Designing a minibinder for a zinc ribbon protein

How can a small helical protein grip a surface where acidic side chains lie among leucines, prolines and tyrosines? It has to cover the greasy parts while leaving nearby charges with water or a suitable partner. That is the problem posed by this site on a zinc ribbon domain-containing protein from Eubacteriales. All structures and binding outcomes described here come from computation, not measurement.

Target sequence: MKDIKNNISNLLKAMDKNTELDKEFKDSLLNVISSLVDKVEELQVNVETLDENVNLLNDDLSGVQDELFEELTLEELEEYDDEYCEVVCDKCHKPIYIEKDILNRSESIPCPYCGNEFEV

Starting minibinder, 92 residues: SPRERRFMTLLLSYIFLELFKIVRSVARGEMSVREARERFEELYRQGAERADRESFQDVEQGYRRAMRFLAGEPGALQYFFRFFRREMKRLQ

In silico complex, binder last:
């Protein structure tokens, strides 16, 4: 969205410098562009709202399916936590979680905080 | 890029594992709702600062489900558990 707004700003500056274009044409084009930007922003908000509603509906469906299937327990989900270990970035000293399989591979990883690549 | 994907995978893994640990602590009565909310907000800020647009949508989904659990919504814990399992499978 920022790239589109930047391009529109550059276009408007170029139109202001062009004295051969009719003023009513420039004003009409500006109004159309502004209305389109406003509508696109409205649609983006609507899409985000719909995405949230779909996720809530999927959650409700999963709740109905629980009557037909076994519920998830903390012990089952701890299996995912157990597959990870904590390591500390060499540069920023912040903790990150990596899969234990990575320790067996002697790989370099990028720190998600500072971007430093280090071996684990 | 492959480096950016790996960076996002590590970031999301951290955020989702931390969300799970906090939800677990609250469910066990080991952490207050107030403390959990503060920690969820910090994880949300980390995601907002560092995640790309697509990855941040996943952070928002995790955050909202954790907050619904803190609000006491019926079934919210199971909804968070299904989200967590889904996302951890995707990241692996």
């Amino acid at each position: 969205m920022k790239d589109i707004k930047n391009n529109i700003s550059n276009l408007l500056k170029a139109m202001d410098k062009n004295t051969e274009l009719d003023k009513e044409f420039k004003d009409s084009l500006l109004n159309v562009i502004s209305s389109l930007v406003d509508k696109v922003e409205e649609l983006q908000v609507n899409v985000e709202t719909l995405d949230e509603n779909v996720n809530l509906l999927n959650d409700d469906l999963s709740g109905v399916q629980d009557e037909l299937f076994e519920e998830l327990t903390l012990e089952e989900l701890e299996e995912y936590d157990d597959e990870y270990c904590e390591v500390v970035c060499d540069k920023c000293h912040k903790p990150i979680y990596i899969e234990k399989d990575i320790l067996n591979r002697s790989e370099s990883i990028p720190c998600p905080y500072c971007g430093n690549e280090f071996e684990v | 890029s492959p480096r950016e994907r790996r960076f996002m995978t590590l970031l999301l893994s951290y955020i989702f594992l931390e969300l799970f640990k906090i939800v677990r602590s609250v469910a066990r009565g080991e952490m207050s709702v107030r403390e959990a909310r503060e920690r969820f907000e910090e994880l949300y800020r980390q995601g907002a600062e560092r995640a790309d647009r697509e990855s941040f949508q996943d952070v928002e989904q995790g955050y909202r489900r954790a907050m619904r659990f803190l609000a006491g919504e019926p079934g919210a814990l199971q909804y968070f558990f299904r989200f967590f399992r889904r996302e951890m499978k995707r990241l692996q």

Each mutant applies one or more swaps to the incumbent, the best design so far, and is compared with it. Swaps are always in the binder.

What happens on swapping phenylalanine 7 to methionine and leucine 17 to methionine? Both sit in helix 1, where Phe7 touches target Cys111 and Pro112, and Leu17 touches target Asp81, Tyr84 and Tyr97.

Result: The mutant is a better predicted binder and becomes the incumbent. Met7 lies against target Pro110 and Pro112, and Met17 against target Tyr80, Asp81 and Tyr97. A flexible chain may fit more easily, but neither swap can be credited alone.

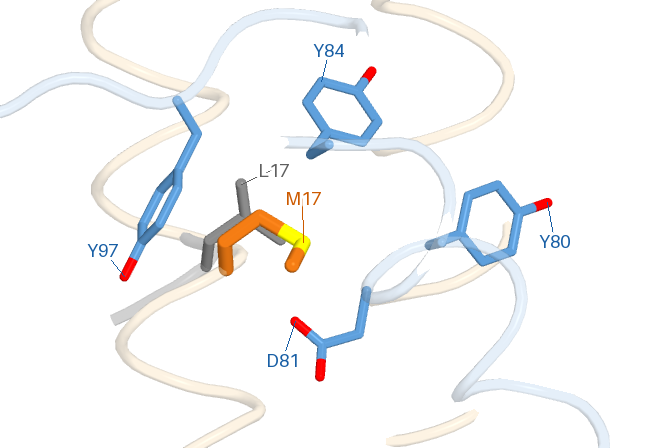
Leucine 17 to methionine near target Tyr80, Asp81, Tyr84 and Tyr97, with the old side chain gray, the new one orange and target residues blue. These views use one predicted model apiece and draw its polar contacts as dashes; a bond that most other predictions lack is treated as absent in the text.

What about tyrosine 14 to glutamate, arginine 85 to histidine and lysine 89 to tyrosine? Tyr14 in helix 1 covers target Pro95, Ile96 and Tyr97. In helix 4, Arg85 meets target Leu72, Leu77 and Tyr80, while Lys89 grazes that tyrosine.

Result: This scores below the incumbent. Glu14 keeps only target Tyr97, hydrogen bonding to its backbone, while the other two positions keep their neighbors. Binder Lys21 loses its salt bridge to target Asp81. Lost aromatic cover over the target strand is a plausible cost.

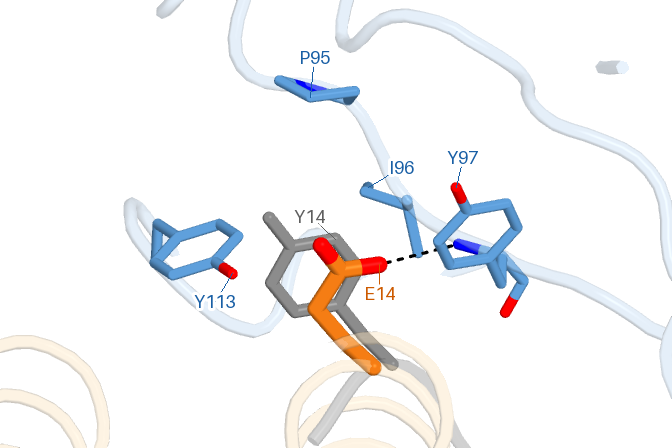
Tyrosine 14 to glutamate, with target Pro95, Ile96 and Tyr97.

Does swapping tyrosine 79 to arginine matter? This helix 4 ring rests against target Ser62.

Result: Predicted binding is about the same, and the incumbent stays. Arg79 touches the same serine, suggesting that this contact needs no ring.

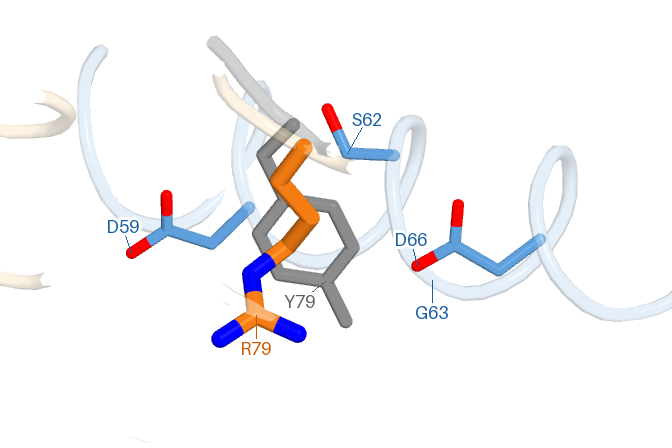
Tyrosine 79 to arginine, with target Ser62 and Asp66.

How does arginine 50 to tyrosine fare? From helix 2, Arg50 leans on target Tyr113 and hydrogen bonds to its backbone, close to the positive charge of target Lys94.

Result: The swap is predicted to strengthen binding and is carried forward. Tyr50 still touches target Tyr113 and now hydrogen bonds to Lys94. The likely benefit is that a favorable polar contact replaces repulsion between like charges.

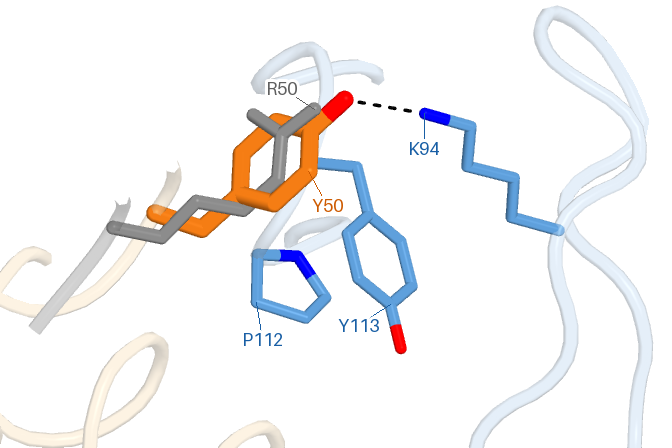
Arginine 50 to tyrosine, with target Lys94 and Tyr113.

What follows from swapping glutamate 38 to arginine, at a helix 2 position with no lasting target contact?

Result: The charge reversal is predicted to be harmless, but is not adopted. Arg38 also finds no partner on the target, which probably explains the indifference.

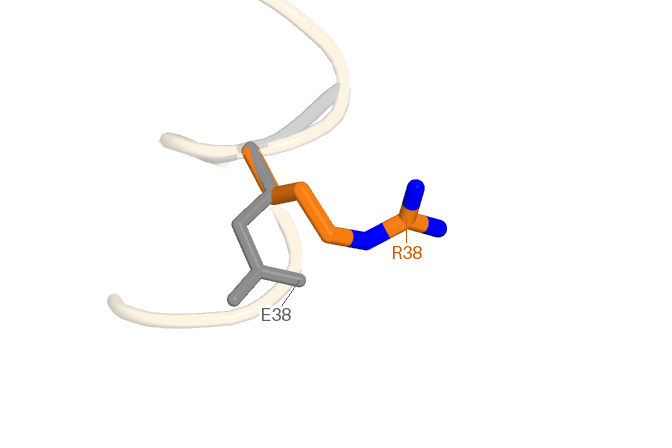
Glutamate 38 to arginine, with the old binder laid onto the new pose and no target residue close enough to draw.

And arginine 82 to glutamate? In helix 4, Arg82 lies against target Leu72.

Result: The mutant is a poorer predicted binder. Glu82 makes no stable contact, and binder Phe20 and Arg24 both lose touch with target Leu74. Arginine's long chain may supply useful packing, and a negative charge may also suit this acidic region badly.

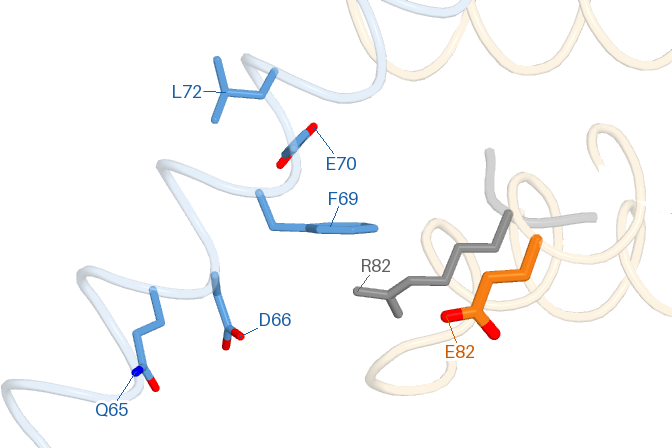
Arginine 82 to glutamate, with target Asp66, Glu70 and Leu72.

What if methionine 7 to arginine is paired with tyrosine 79 to arginine? In the incumbent, Met7 touches target Pro110, Cys111 and Pro112, while Tyr79 brushes target Gln65.

Result: The pair scores level with the incumbent and is left behind. Arg7 keeps both prolines and hydrogen bonds to the backbone of target Cys111 and Pro112. Arg79 touches target Ser62 and forms a salt bridge with Asp66. The new polar bonds may only repay the cost of shedding water.

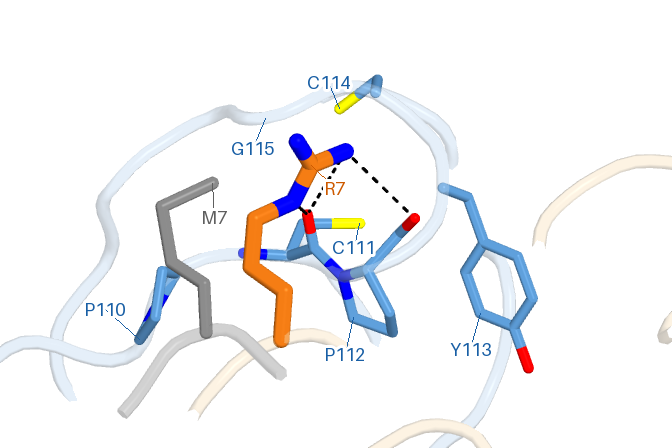
Methionine 7 to arginine, with target Pro110, Cys111 and Pro112.

What do arginine 82 to valine and methionine 88 to tyrosine do together? Arg82 contacts target Leu72, and Met88, farther along helix 4, sits against target Tyr80 and Tyr84.

Result: They are predicted to weaken binding greatly. Val82 loses the leucine, Tyr88 keeps both tyrosines, and the binder shifts on the target, its Phe20 leaving target Leu74 and Glu78. Shorter reach at one position and extra bulk at the other could both contribute.

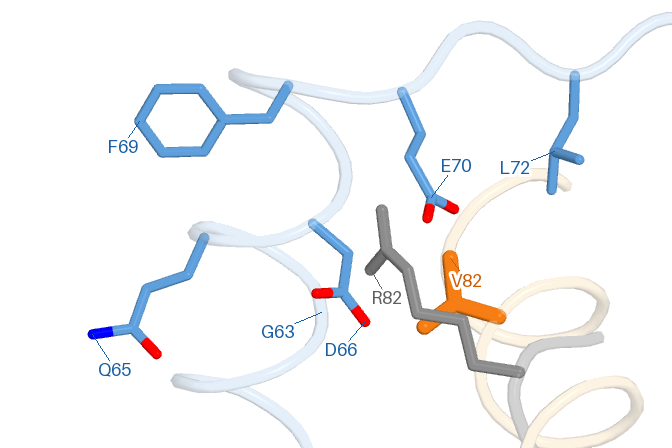
Arginine 82 to valine, with target Asp66, Phe69 and Leu72.

How does the binder take arginine 6 to isoleucine, arginine 28 to leucine and tyrosine 79 to phenylalanine? In helix 1, Arg6 bonds with target Glu107 and the Ser108 backbone and touches Pro110, while Arg28 pairs with target Glu78. Tyr79 skims target Gln65.

Result: The mutant is inferior by the score. Ile6 retains only target Pro110, Leu28 meets target Leu74, and Phe79 meets target Asn58 and Ser62. The new packing apparently fails to offset the lost polar bonds and looser contact elsewhere along helix 1.

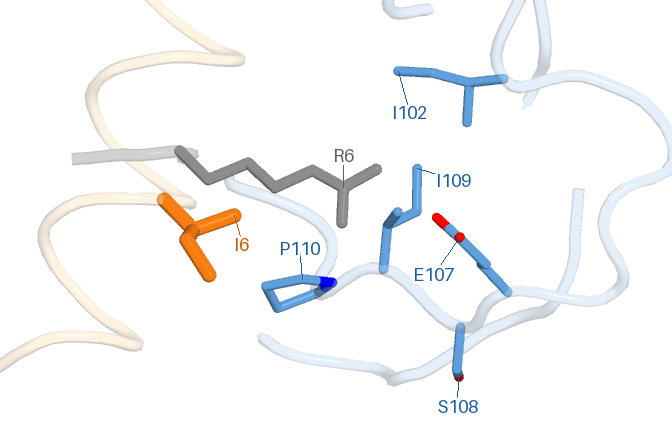
Arginine 6 to isoleucine, with target Glu107, Ser108 and Pro110.

What does arginine 28 to asparagine do by itself, given the salt bridge from Arg28 to target Glu78?

Result: Predicted binding hardly changes, so the incumbent remains. Asn28 gives up the bridge and only grazes target Leu74. The bridge seems dispensable, perhaps because binder Arg24 also pairs with that glutamate.

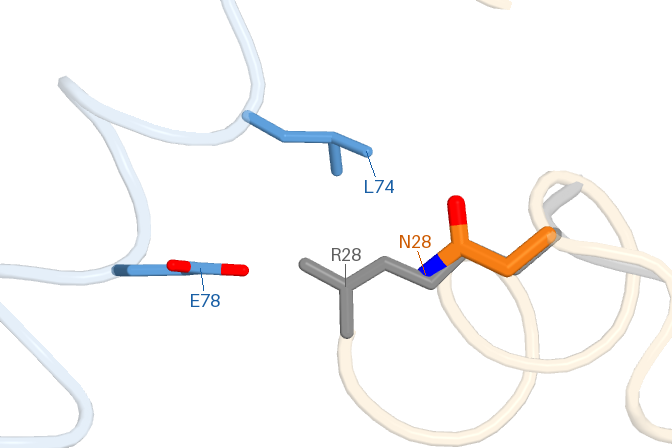
Arginine 28 to asparagine, with target Leu74 and Glu78.

What comes of arginine 6 to leucine, phenylalanine 81 to tyrosine and arginine 82 to glutamine? Arg6 engages target Glu107, Ser108 and Pro110. Phe81 in helix 4 nestles among target Leu72, Leu74 and Leu77, sharing Leu72 with binder Arg82.

Result: The combination is predicted to be harmful. Leu6 keeps just the proline, Tyr81 keeps target Leu74 and Leu77, and Gln82 has no regular partner. Both helix 4 positions thus release target Leu72, a likely part of the cost.

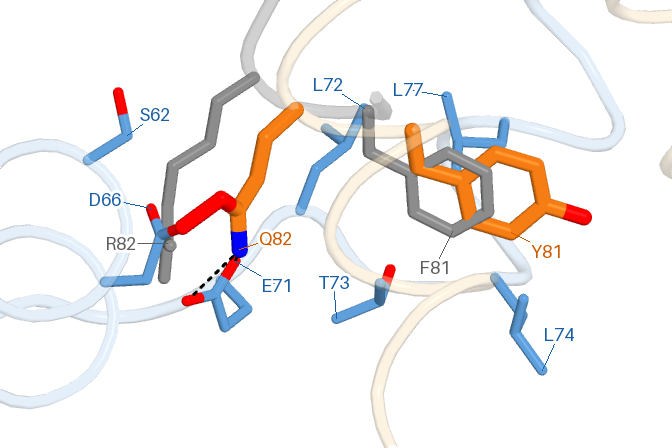
Arginine 82 to glutamine and phenylalanine 81 to tyrosine, with target Leu72, Leu74 and Leu77.

What about serine 25 to glycine, at a helix 1 position that makes no consistent target contact?

Result: The mutant scores about even with the incumbent and is not kept. Gly25 likewise stays clear of the target. Binder Arg82 loses its contact with target Leu72, so that contact alone may not explain the arginine's value.

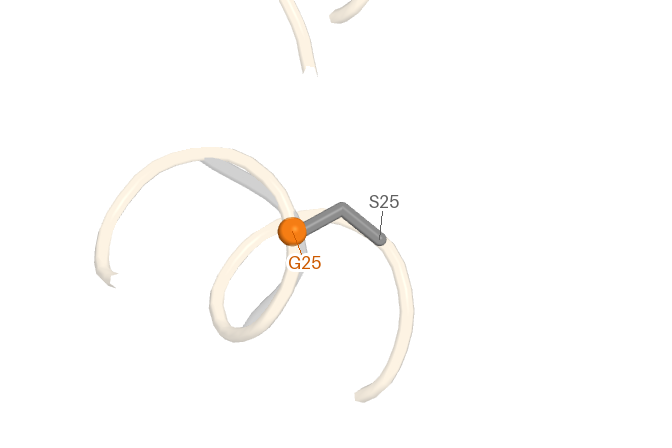
Serine 25 to glycine, with no target residue near enough to draw.

How do arginine 6 to aspartate, glutamate 18 to glutamine and arginine 28 to leucine fare? These helix 1 residues respectively meet target Glu107, Ser108 and Pro110; target Tyr97; and target Glu78.

Result: This is a far poorer predicted binder. Asp6 scarcely reaches target Pro110 and Leu28 has no stable partner, though Gln18 preserves the hydrogen bond to target Tyr97. Binder Met17 and Phe20 also lose contacts. Placing an acid near target Glu107 is a plausible cause, but it is not tested alone.

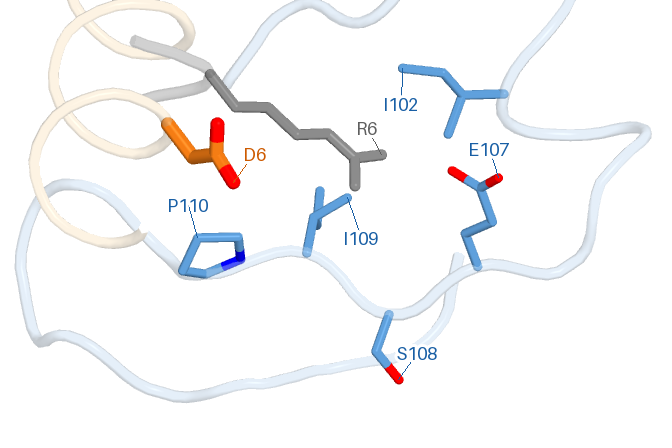
Arginine 6 to aspartate, with target Glu107, Ser108 and Pro110.

What happens with methionine 7 to tyrosine and glutamine 92 to valine? Met7 covers target Pro110, Cys111 and Pro112. Gln92, the binder's last residue, hydrogen bonds to target Glu83, Tyr84 and Glu99.

Result: The mutant scores far below the incumbent. Tyr7 keeps its neighbors and adds a hydrogen bond to the backbone of target Gly115, but Val92 only brushes target Tyr84 and Glu99. Losing the terminal hydrogen bonds may be the main cost, although the ring at position 7 could share the blame.

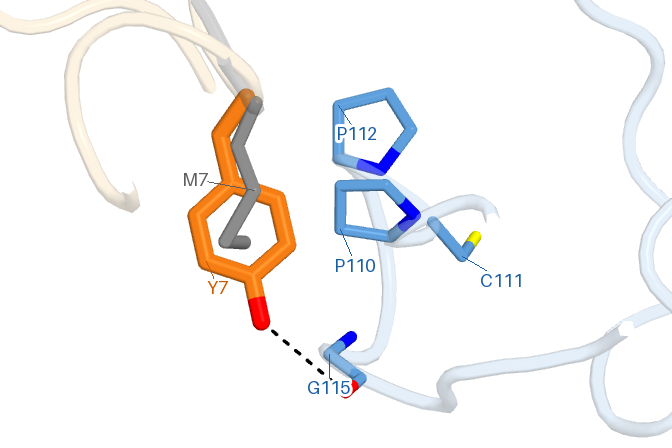
Methionine 7 to tyrosine, with target Pro110, Pro112 and Gly115.

And arginine 82 to serine with glutamine 92 to methionine? Arg82 touches target Leu72, while Gln92 bonds to target Glu83, Tyr84 and Glu99.

Result: Together they are predicted to weaken binding. Ser82 makes only glancing contact with target Phe69, as does Met92 with target Tyr84 and Glu99. Serine lacks arginine's reach and charge, and methionine lacks glutamine's amide, so either could be responsible.

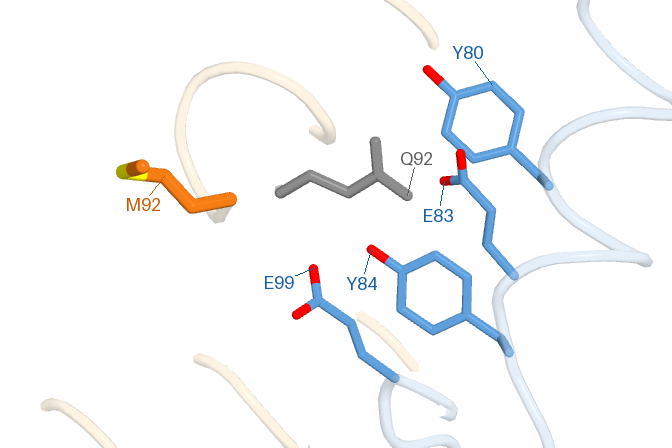
Glutamine 92 to methionine, with target Glu83, Tyr84 and Glu99.

What do methionine 17 to leucine, serine 25 to glycine and alanine 27 to glutamate do in helix 1? Met17 touches target Tyr80, Asp81 and Tyr97, and the other two have no lasting target contacts.

Result: The mutant is superior by the score, and all three swaps enter the incumbent. Leu17 trades target Tyr80 for Tyr84, Gly25 stays clear, and Glu27 grazes target Leu74. Binder Lys89 gains target Tyr80, while binder Arg6 loses its salt bridge. The glycine swap was neutral alone, which points toward the other two, but the contacts do not settle the cause.

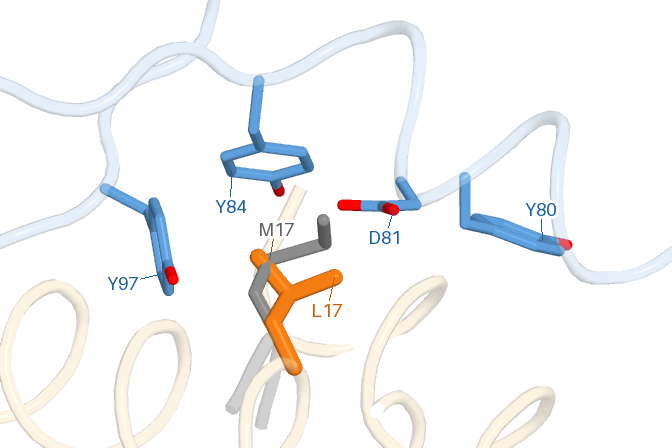
Methionine 17 to leucine, with target Tyr80, Asp81, Tyr84 and Tyr97.

Does tyrosine 79 to asparagine make a difference? In this incumbent, Tyr79 has no persistent target contact.

Result: The swap is predicted to be harmless, and the incumbent stands. Asn79 finds no partner either, consistent with a tolerant position at the rim of the interface.

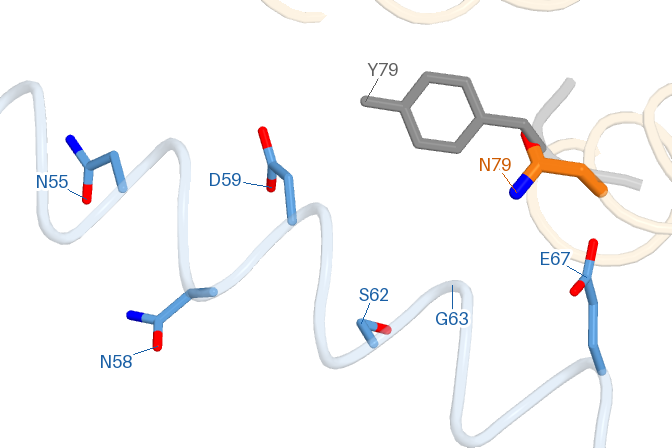
Tyrosine 79 to asparagine, with target Asn58, Asp59 and Ser62.

What about leucine 10 to glutamine and phenylalanine 20 to methionine? In helix 1, Leu10 fits against target Ile96, Pro110 and Pro112, and Phe20 against target Leu74, Leu77 and Glu78.

Result: The mutant is far inferior by the score. Gln10 keeps only target Pro112, Met20 keeps only target Leu77, and binder Lys21 loses its salt bridge to target Asp81. Thinning two hydrophobic patches at once probably loosens the helix's hold.

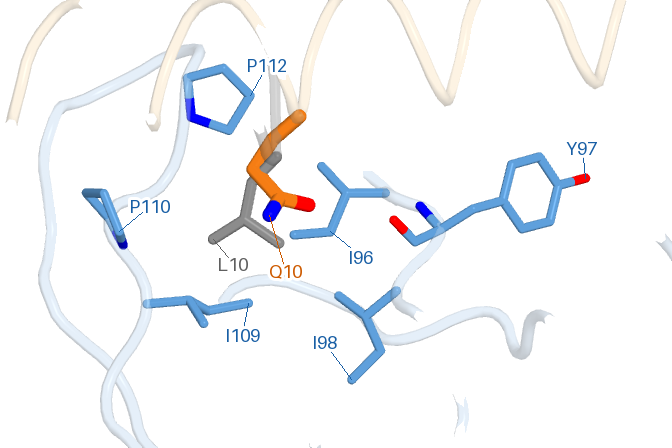
Leucine 10 to glutamine, with target Ile96, Pro110 and Pro112.

How do phenylalanine 20 to tyrosine and glutamine 92 to valine fare? Phe20 contacts target Leu74, Leu77 and Glu78, and Gln92 now hydrogen bonds to target Glu83 and Tyr84.

Result: The pair is predicted to be very harmful. Tyr20 touches target Leu77 and Asp81 and hydrogen bonds to the leucine's backbone, while binder Leu17 and Lys21 lose contacts with that aspartate. Val92 forfeits the terminal hydrogen bonds. The added hydroxyl may displace the ring, but its effect cannot be separated from the valine's.

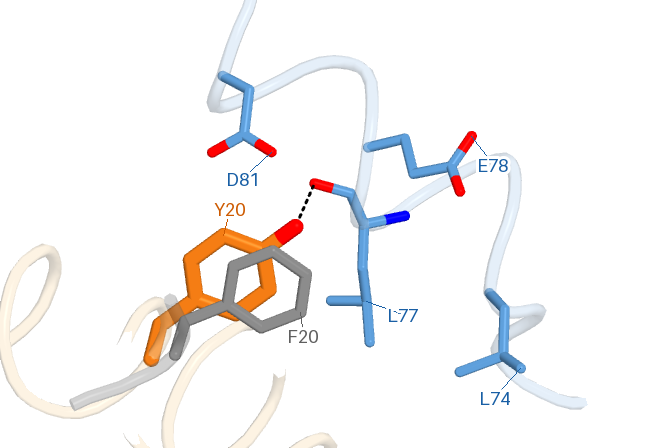
Phenylalanine 20 to tyrosine, with target Leu74, Leu77, Glu78 and Asp81.

The best design overall differs from the start by phenylalanine 7 to methionine, serine 25 to glycine, alanine 27 to glutamate and arginine 50 to tyrosine. It is a far better predicted binder than the start, and its interface is modelled with confidence.

Final sequence: SPRERRMMTLLLSYIFLELFKIVRGVERGEMSVREARERFEELYRQGAEYADRESFQDVEQGYRRAMRFLAGEPGALQYFFRFFRREMKRLQ

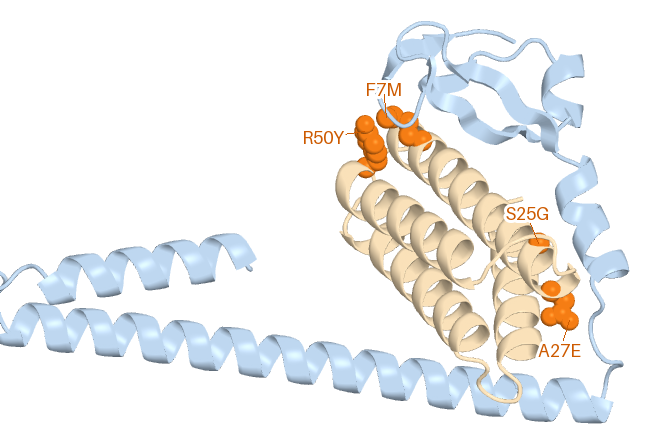
The final complex, with the target pale blue, the binder pale orange and side chains that differ from the start as orange spheres.

What, then, does this target want? The predictions favor hydrophobic packing from binder helices 1 and 4. Met7 and Leu10 cover target Pro110 and Pro112, although arginine also seems acceptable at 7. Binder Tyr14 lies along the strand around target Ile96, and binder Leu17 and Met88 meet the target's tyrosines. Binder Phe20, Phe81 and Phe84 cover its leucine patch.

Around that core, the predictions favor matched polar groups: binder Lys21 and Arg24 facing target Asp81 and Glu78, arginine at 6 and 82, and a hydrogen-bonding glutamine at 92. Single swaps give the clearest support for tyrosine at 50, beside target Lys94, and for arginine over glutamate at 82. The other preferences rest on combined swaps or modelled contacts. Binder positions 25, 28, 38 and 79 tolerate the swaps tried there singly.

The predictions disfavor acids at binder positions 6, 14 and 82, and combinations that make 10 polar, alter Phe20, shorten 6 or 82, or make 92 nonpolar. A new hydrogen bond or salt bridge does not by itself improve predicted binding, so judge each against the packing and pairing it displaces.